Editing a minibinder against a DUF6702 family protein

The target is a DUF6702 family protein from Ekhidna sp.

Target sequence: MRKLISILLLSSFYFGFGHDIKMAMFEIYEGKSGLEMTVTVDKEDFYSALSEEFPTKIQEHEIRDLAFEYLESRVSIKVNGACTSFSIHEIESGDLNIHLKGSLNLEVDNVQKVTISNTCMIDLFEDHDNIVKLRLNDRNRSFRMHRNRTSTEAIY

Starting binder sequence: MIDKEEFEEALKKFVEENNIGGGIEFVKVLLSDDGSLDEIETNNPLTPEQSKALLEFIKKFLRERQ

In silico complex, binder last:
């Protein structure tokens, strides 16, 4: 009897769990030399977004620069009220995901406020979520962004 | 409106079943005016995989309550 209940629960969790995991993860955290950012996205979805944005065929050596151009057009970050640019300096392609690594181009002593706007891939995929995870000031906060909520503000 | 006791019980079960060790002691959940999930906060950092699993669990919990 207990094994039958566990099987039903596992089937239920597996079905919902496996079906609903497609979301992009944007993480901003305190690194050794400043604020760092990583982006994890579904490989096929992200390549579709790049192909729609850039009309010519994309060469492998162009992917990092085009990914940066796409992200720059869709993601806006302010720290303590000041607009902040970011750089992408590494791209790693896994089996199902692409991982982008970069940093925010700012010097800041004390983060009091972060404002983020993020519209990545919401024009192509109706149920797409962009999760922005902030690991700042010893807090672990995650913000869900989607087509009906493309901007948020974290106060510290 | 979320039943806090029901959520806490479901969350403990989820954490146990998914081997999210290392002591999640609280999960703060913020909802928008329409009841959709806006923000979560945890006491300890989670891996990207754990964060995705937790977010999907909370979204499912909220969706099932309509």
């Amino acid at each position: 009897m207990r094994k039958l209940i566990s099987i039903l629960l596992l089937s239920s969790f597996y079905f919902g769990f496996g079906h609903d995991i497609k979301m992009a993860m944007f993480e901003i955290y305190e690194g050794k030399s400043g604020l760092e950012m990583t982006v994890t996205v579904d490989k096929e979805d992200f390549y579709s977004a790049l192909s729609e944005e850039f009309p010519t065929k994309i060469q492998e050596h162009e992917i990092r620069d085009l990914a940066f151009e796409y992200l720059e057009s869709r993601v806006s970050i302010k720290v303590n009220g000041a607009c902040t640019s970011f750089s992408i300096h590494e791209i790693e392609s896994g089996d199902l995901n692409i991982h982008l690594k970069g940093s925010l181009n700012l010097e800041v002593d004390n983060v009091q406020k972060v404002t983020i706007s993020n519209t990545c891939m919401i024009d192509l995929f109706e149920d797409h979520d962009n999760i922005v995870k902030l690991r700042l000031n010893d807090r672990n906060r995650s913000f869900r962004m989607h087509r009906n909520r493309t901007s948020t503000e974290a106060i510290y | 409106m979320i039943d806090k006791e029901e959520f806490e019980e479901a969350l403990k079960k989820f954490v146990e079943e998914n081997n999210i060790g290392g002591g999640i002691e609280f999960v703060k959940v913020l909802l928008s005016d329409d009841g959709s999930l806006d923000e979560i906060e945890t006491n300890n950092p989670l891996t990207p995989e754990q964060s995705k699993a937790l977010l999907e669990f909370i979204k499912k919990f909220l969706r099932e309550r309509q």

Nothing here is measured in a laboratory: every structure and every effect is a computed prediction.

1. The first candidate changes asparagine 44 to lysine in a binder loop, and the predicted effect is positive. Both residues only graze the target's Asn140, so contacts at this position do not explain the gain. Elsewhere, binder Pro45 and Pro48 come to rest against target Arg135 and Met25, respectively, while binder Leu37 and Lys59 give up interactions with target Arg144. This candidate becomes the baseline, the design on which further edits are made.

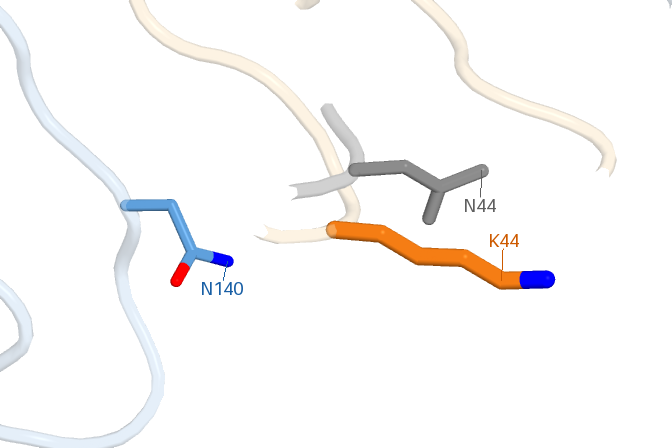
Asparagine 44 (gray) to lysine (orange) beside target Asn140 (blue), with the old binder laid onto the new pose. Throughout, dashed lines are the polar contacts of just the one model drawn; the text counts only contacts that most of the models share.

2. Glutamate 25 to lysine and proline 45 to aspartate, both in loops, accompany leucine 55 to methionine in the second helix. The set is predicted to be tolerated, and the baseline stands. Binder Lys25 pairs its backbone with target Leu9, while Asp45 forms salt bridges with target Lys133 and Arg135 but approaches the like-charged Glu27. Binder Met55 still lies against target Met23 and Ile131, suggesting that another flexible hydrophobic side chain can fill leucine's place.

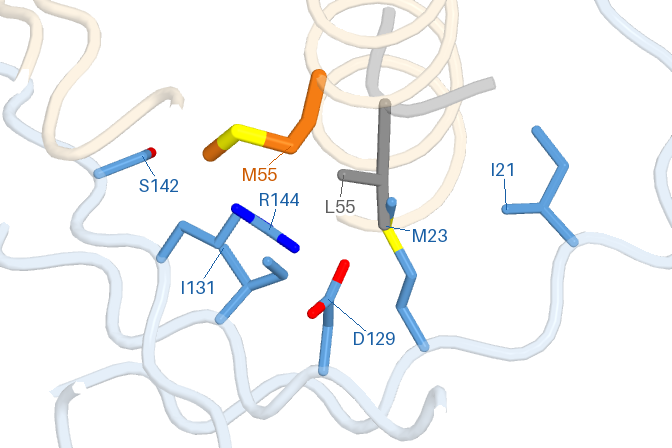
Leucine 55 to methionine among target Ile21, Met23, Asp129, Ile131, Ser142 and Arg144.

3. Changing glutamate 49 to proline, early in the second helix, has a neutral predicted effect. The binder shifts, but neither residue keeps a steady contact with the target. Proline is often accepted in the first turn of a helix, which may be why it costs nothing here. The edit is not kept.

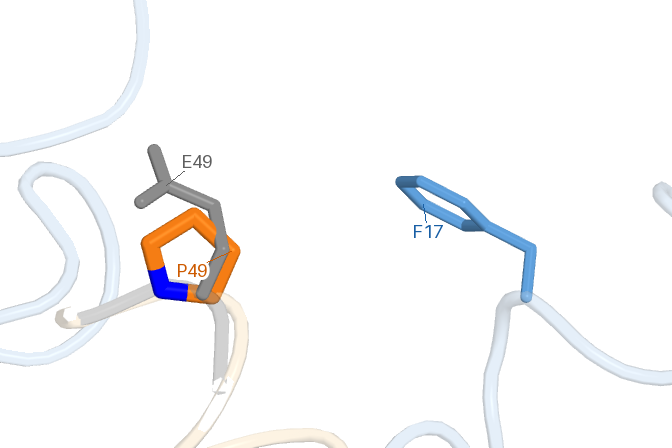
Glutamate 49 to proline, shown with target Phe17.

4. Proline 48 to isoleucine, in the same helix, is predicted to be tolerated. Isoleucine keeps the contact with target Met25 and reaches target Thr40, but the binder moves and its Ser51 loses both its packing against Met25 and its hydrogen bond to target Lys133. Gains and losses may cancel, and the baseline is unchanged.

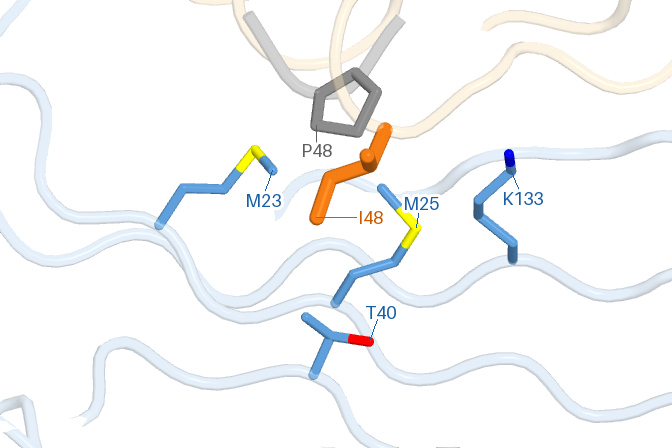
Proline 48 to isoleucine near target Met23, Met25, Thr40 and Lys133.

5. For the loop edit serine 32 to glutamate, the predicted effect is neutral. Serine only brushes the target's Met1 and Arg2, whereas glutamate forms a salt bridge with target Arg149 in a shifted pose. A new charge pair need not improve a design, perhaps because exposed charges are already well served by water. Serine stays.

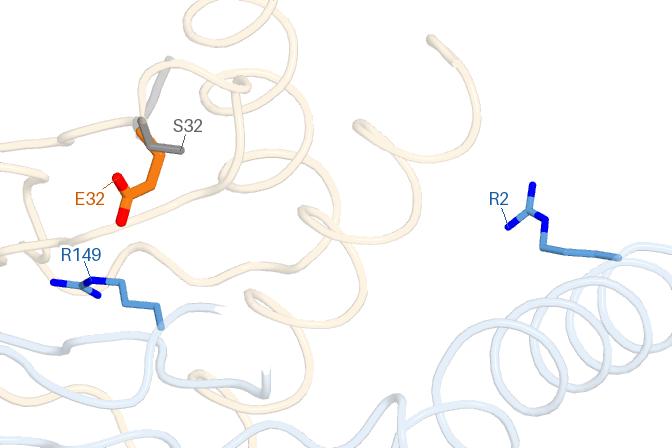
Serine 32 to glutamate with target Arg2 and Arg149.

6. This candidate combines leucine 31 to phenylalanine in the first strand with glutamate 39 to proline in the second. It is predicted to be severely damaging and is discarded. In the baseline, Leu31 hardly meets the target, but Glu39 forms a salt bridge with target Arg141 and lies against Phe143. The edited binder cannot be placed reliably. Proline removes a charge and tends to distort strands, making it the likelier cause, although the edits are not tested separately.

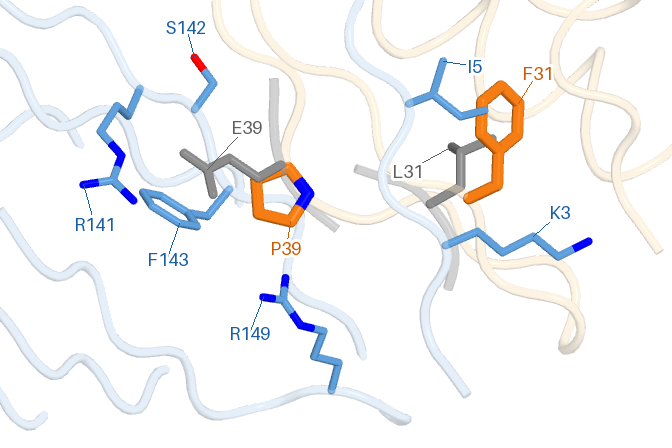
Glutamate 39 to proline and leucine 31 to phenylalanine, laid onto the baseline pose, with target Lys3, Ile5, Arg141 and Phe143.

7. Leucine 11 to isoleucine in the first helix and glutamate 25 to glycine in a loop together make no appreciable predicted difference. Glancing contacts become closer ones: binder Ile11 packs against target Ile7, and Gly25 pairs its backbone with target Leu9. Other contacts form along the target's N-terminal segment, while binder Pro45 leaves target Arg135. Engaging that segment seems to earn little, and neither edit is retained.

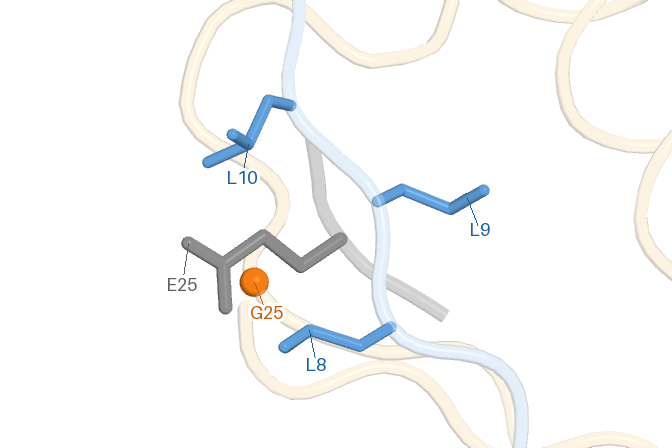
Glutamate 25 to glycine beside target Leu8, Leu9 and Leu10.

8. Phenylalanine 26 to methionine in a loop, paired with aspartate 38 to glutamate in the second strand, is predicted to be tolerated. The binder moves, and its position 26 loses touch with target Leu9. Binder Glu38 drops the salt bridge to target Arg2 but preserves the one to Arg149 and the backbone pairing with Arg144, as suits a conservative replacement. The baseline remains.

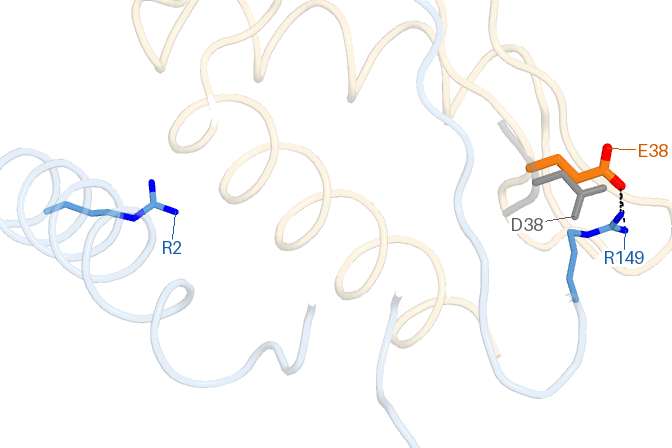
Aspartate 38 to glutamate with target Arg2 and Arg149.

9. The predicted effect of lysine 4 to tyrosine, in the first helix, is neutral. Lysine rests against target Ile5, whereas tyrosine finds no lasting partner as the binder repositions. This again suggests that contacts near the target's N-terminus are dispensable. The edit is set aside.

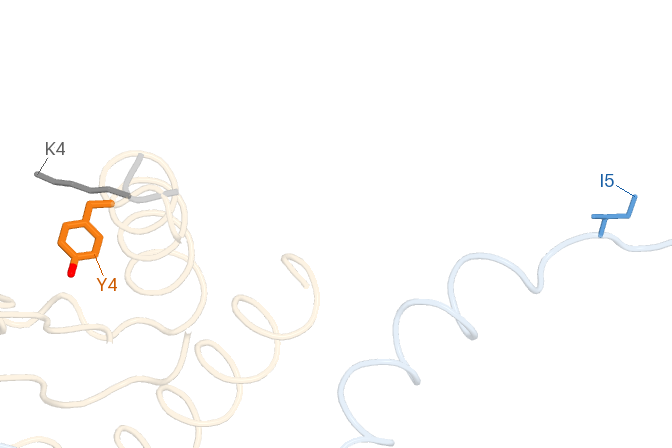
Lysine 4 to tyrosine, shown with target Ile5.

10. Glutamate 8 to glutamine in the first helix comes with glutamate 39 to aspartate in the second strand, and the pair is predicted to be tolerated. Binder position 8 releases target Ile7, and in the altered pose binder Asp38 loses its backbone pairing with target Arg144. Binder Asp39 still reaches target Arg141 and Phe143, so a shorter acid appears sufficient there. Neither edit goes forward.

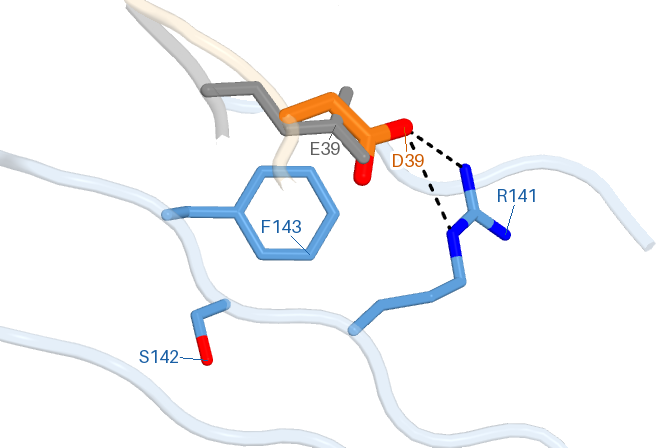
Glutamate 39 to aspartate beside target Arg141, Ser142 and Phe143.

11. Two loop edits, leucine 37 to phenylalanine and lysine 44 to tryptophan, have a neutral predicted effect. Where leucine only skims target Arg144, phenylalanine packs against it and Ile131 and adds a backbone hydrogen bond. Tryptophan, like lysine, scarcely reaches target Asn140, and binder Asn43 loses its hydrogen bond to that residue. The added bulk brings no net benefit, so the baseline holds.

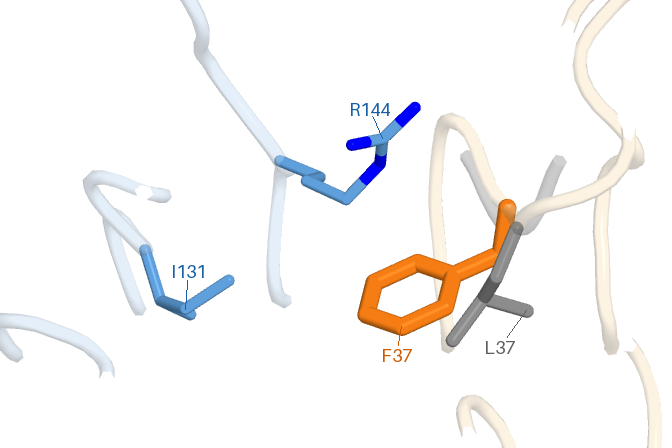
Leucine 37 to phenylalanine with target Ile131 and Arg144.

12. The next candidate changes lysine 4 to valine in the first helix, glutamate 41 to histidine in the second strand and leucine 55 to glutamine in the second helix. The predicted effect is strongly negative, and it is dropped. No dependable pose emerges, leaving only the old contacts as a guide. Histidine probably forfeits the salt bridge to target Arg139, while glutamine would put a polar amide against target Ile21, Met23 and Ile131. Either could contribute to the loss.

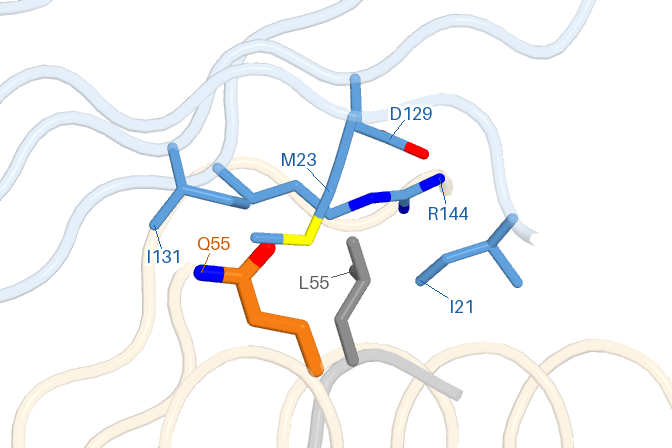
Leucine 55 to glutamine, laid onto the baseline pose, among target Ile21, Met23, Asp129, Ile131 and Arg144.

13. Asparagine 19 to serine in a loop, with threonine 42 to glutamine in the second strand, is predicted to be damaging. Binder position 19 loses only faint contacts. Binder Gln42 retains backbone pairing with target Asn140 but loses a second hydrogen bond to it as the pose changes. Threonine's branched side chain favors strand geometry and may help align this stretch, though its role is not isolated. The baseline is kept.

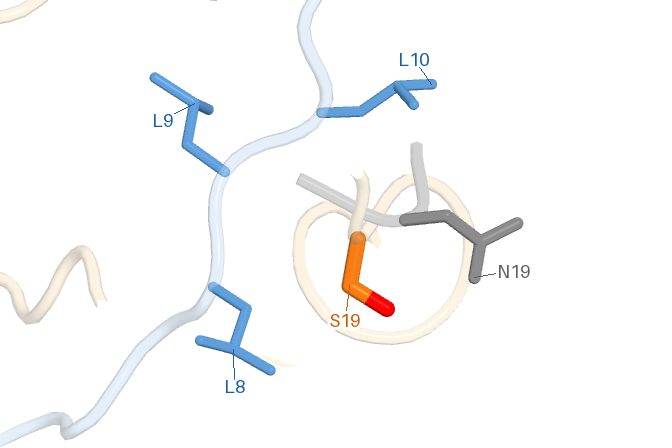
Asparagine 19 to serine with target Leu8, Leu9 and Leu10, the old binder laid onto the new pose.

14. In the first strand, valine 29 to leucine is predicted to be tolerated. The binder shifts, and the backbone pairing between this position and target Ile5 disappears without replacement. Even a main-chain link to the target's N-terminal segment thus appears to matter little. Valine remains in the baseline.

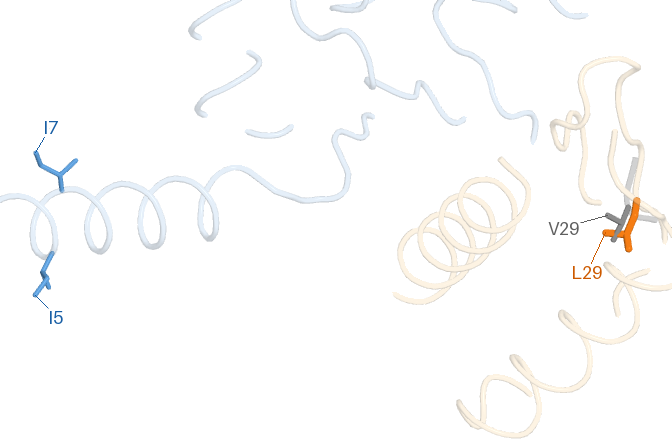
Valine 29 to leucine with target Ile5 and Ile7.

15. Aspartate 38 to glutamine in the second strand and glutamate 56 to proline in the second helix are together predicted to be advantageous. Binder Gln38 gives up the salt bridges to target Arg2 and Arg149, yet still lies against Arg149 and pairs its backbone with Arg144. Binder Pro56 touches target Ile21, as glutamate does. The pose adjusts, with binder Lys59 replacing Leu55 against target Arg144. These contacts do not clearly explain the gain or assign it to one edit. Both enter the baseline.

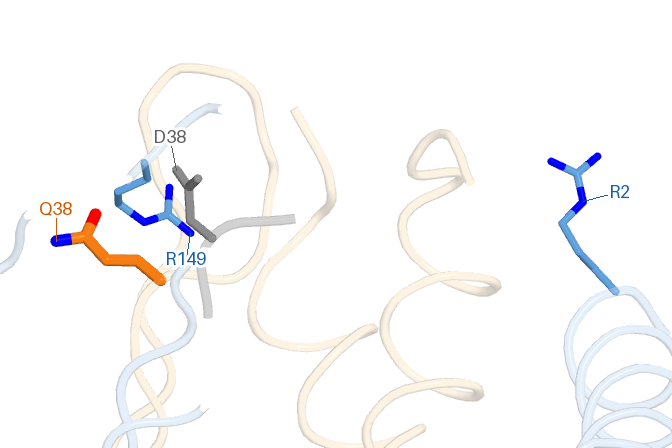
Aspartate 38 to glutamine with target Arg2 and Arg149.

16. Leucine 37 to isoleucine in a loop and leucine 55 to isoleucine in the second helix have a strongly negative predicted effect. Binder position 37 loses its backbone hydrogen bond to target Arg149, and position 55 keeps target Met23 but loses Asp129. Isoleucine branches closer to the backbone than leucine, which could strain the loop or the helix, but the contact changes are modest for so large a decline. Both edits are rejected.

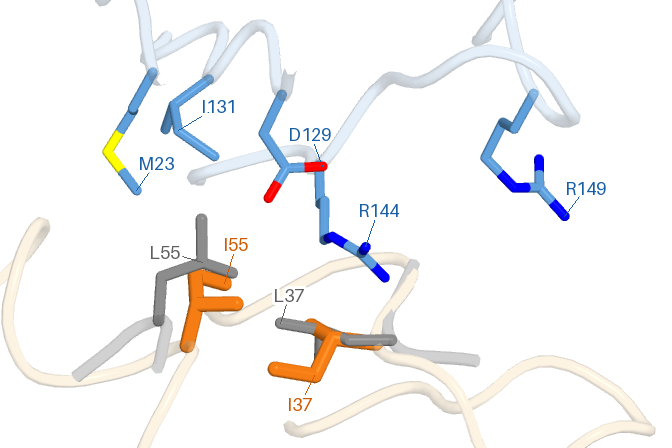
Leucine 55 to isoleucine and leucine 37 to isoleucine with target Met23, Asp129, Ile131, Arg144 and Arg149.

17. Phenylalanine 14 to histidine in the first helix joins two loop edits, serine 36 to glutamate and leucine 37 to glutamate. The predicted effect is positive. Binder His14 has no steady contact, but Glu36 settles against target His146 and Asn148, with a backbone hydrogen bond to His146, where serine makes only light contact. Binder Glu37 trades a backbone hydrogen bond to target Arg149 for packing and a salt bridge. Binder Gln38 and Lys59 also gain hydrogen bonds to target Arg144 and Asp127, respectively. An acidic loop plausibly suits this polar, basic patch, and all three edits pass into the baseline as a group.

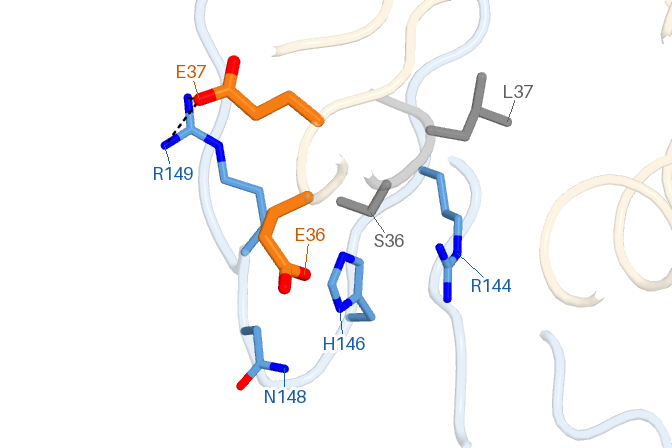
Serine 36 to glutamate and leucine 37 to glutamate beside target Arg144, His146, Asn148 and Arg149.

18. Isoleucine 40 to alanine in the second strand, asparagine 43 to lysine in the following loop and lysine 60 to glutamate in the second helix are predicted to be highly damaging. In the baseline, Ile40 and Asn43 make backbone hydrogen bonds to target Ser142 and Asn140, while Lys60 has no steady target partner. The candidate's placement is too uncertain to show new contacts. Alanine may leave the strand poorly supported, and lysine adds positive charge near target arginines. The baseline stays.

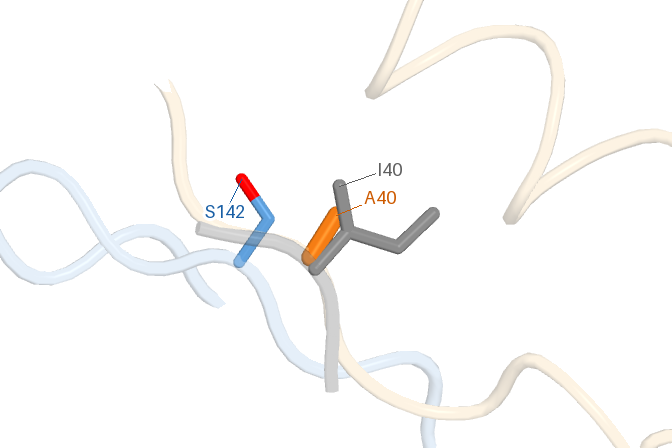
Isoleucine 40 to alanine beside target Ser142.

19. With glutamate 41 to lysine in the second strand, plus asparagine 43 to glycine and leucine 46 to isoleucine in the adjoining loop, the predicted effect is strongly negative. No trustworthy pose results. Reversing the charge of binder Glu41 would turn its salt bridge with target Arg139 into repulsion, and the loop edits may disturb backbone hydrogen bonds to target Asn140 and Lys133. These causes cannot be separated, and none of the edits is kept.

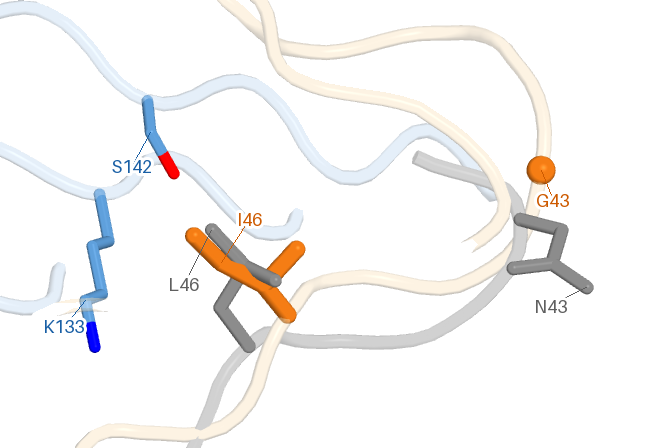
Leucine 46 to isoleucine and asparagine 43 to glycine, laid onto the baseline pose, with target Lys133 and Ser142.

The best design overall is candidate 17, which is predicted to be far better than the start and has a confidently modelled interface. It carries His14, Glu36, Glu37, Gln38, Lys44 and Pro56 in place of the original residues.

Final binder sequence: MIDKEEFEEALKKHVEENNIGGGIEFVKVLLSDDGEEQEIETNKPLTPEQSKALLPFIKKFLRERQ

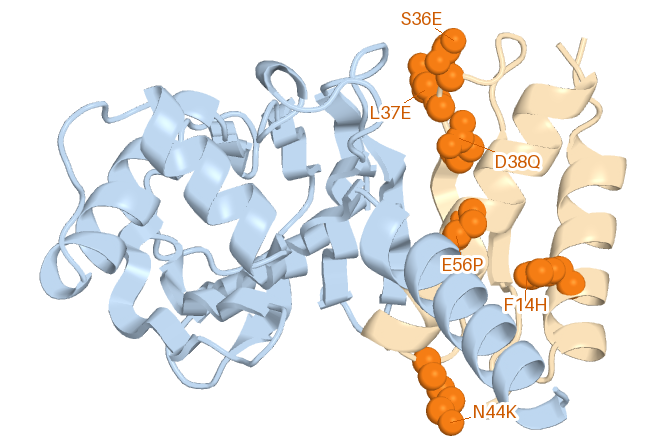
The whole final complex, with the target pale blue, the binder pale orange and side chains that differ from the start as orange spheres.

The predictions favor a binder whose second strand runs along the target's own, with binder positions 38, 40 and 42 pairing through the backbone with target Arg144, Ser142 and Asn140. Glutamine, isoleucine and threonine fill these positions in the best design. Acidic side chains complement the surrounding arginines: glutamate or aspartate at binder position 39 for target Arg141, and glutamates at 41 and 37 for target Arg139 and Arg149. Binder Glu36 extends the interface to target His146 and Asn148. In the second helix, the predictions favor leucine at 55, with methionine tolerated, against target Met23 and Ile131, supported by binder Ser51 and Lys59 meeting target Lys133 and Asp129. Binder Lys44 and Pro56 are worth retaining, although their contacts do not say why.

Extra contacts with the target's N-terminal segment bring no predicted benefit. The binder changes to avoid are proline at 39, alanine at 40, loss of the acid at 41, glutamine at 42, replacement of Asn43, isoleucine at 37 or 46, and glutamine or isoleucine at 55. Each appears only alongside other edits, so these cautions are inferences, but together they favor an intact, acidic strand beside a well-fitted hydrophobic contact from the helix.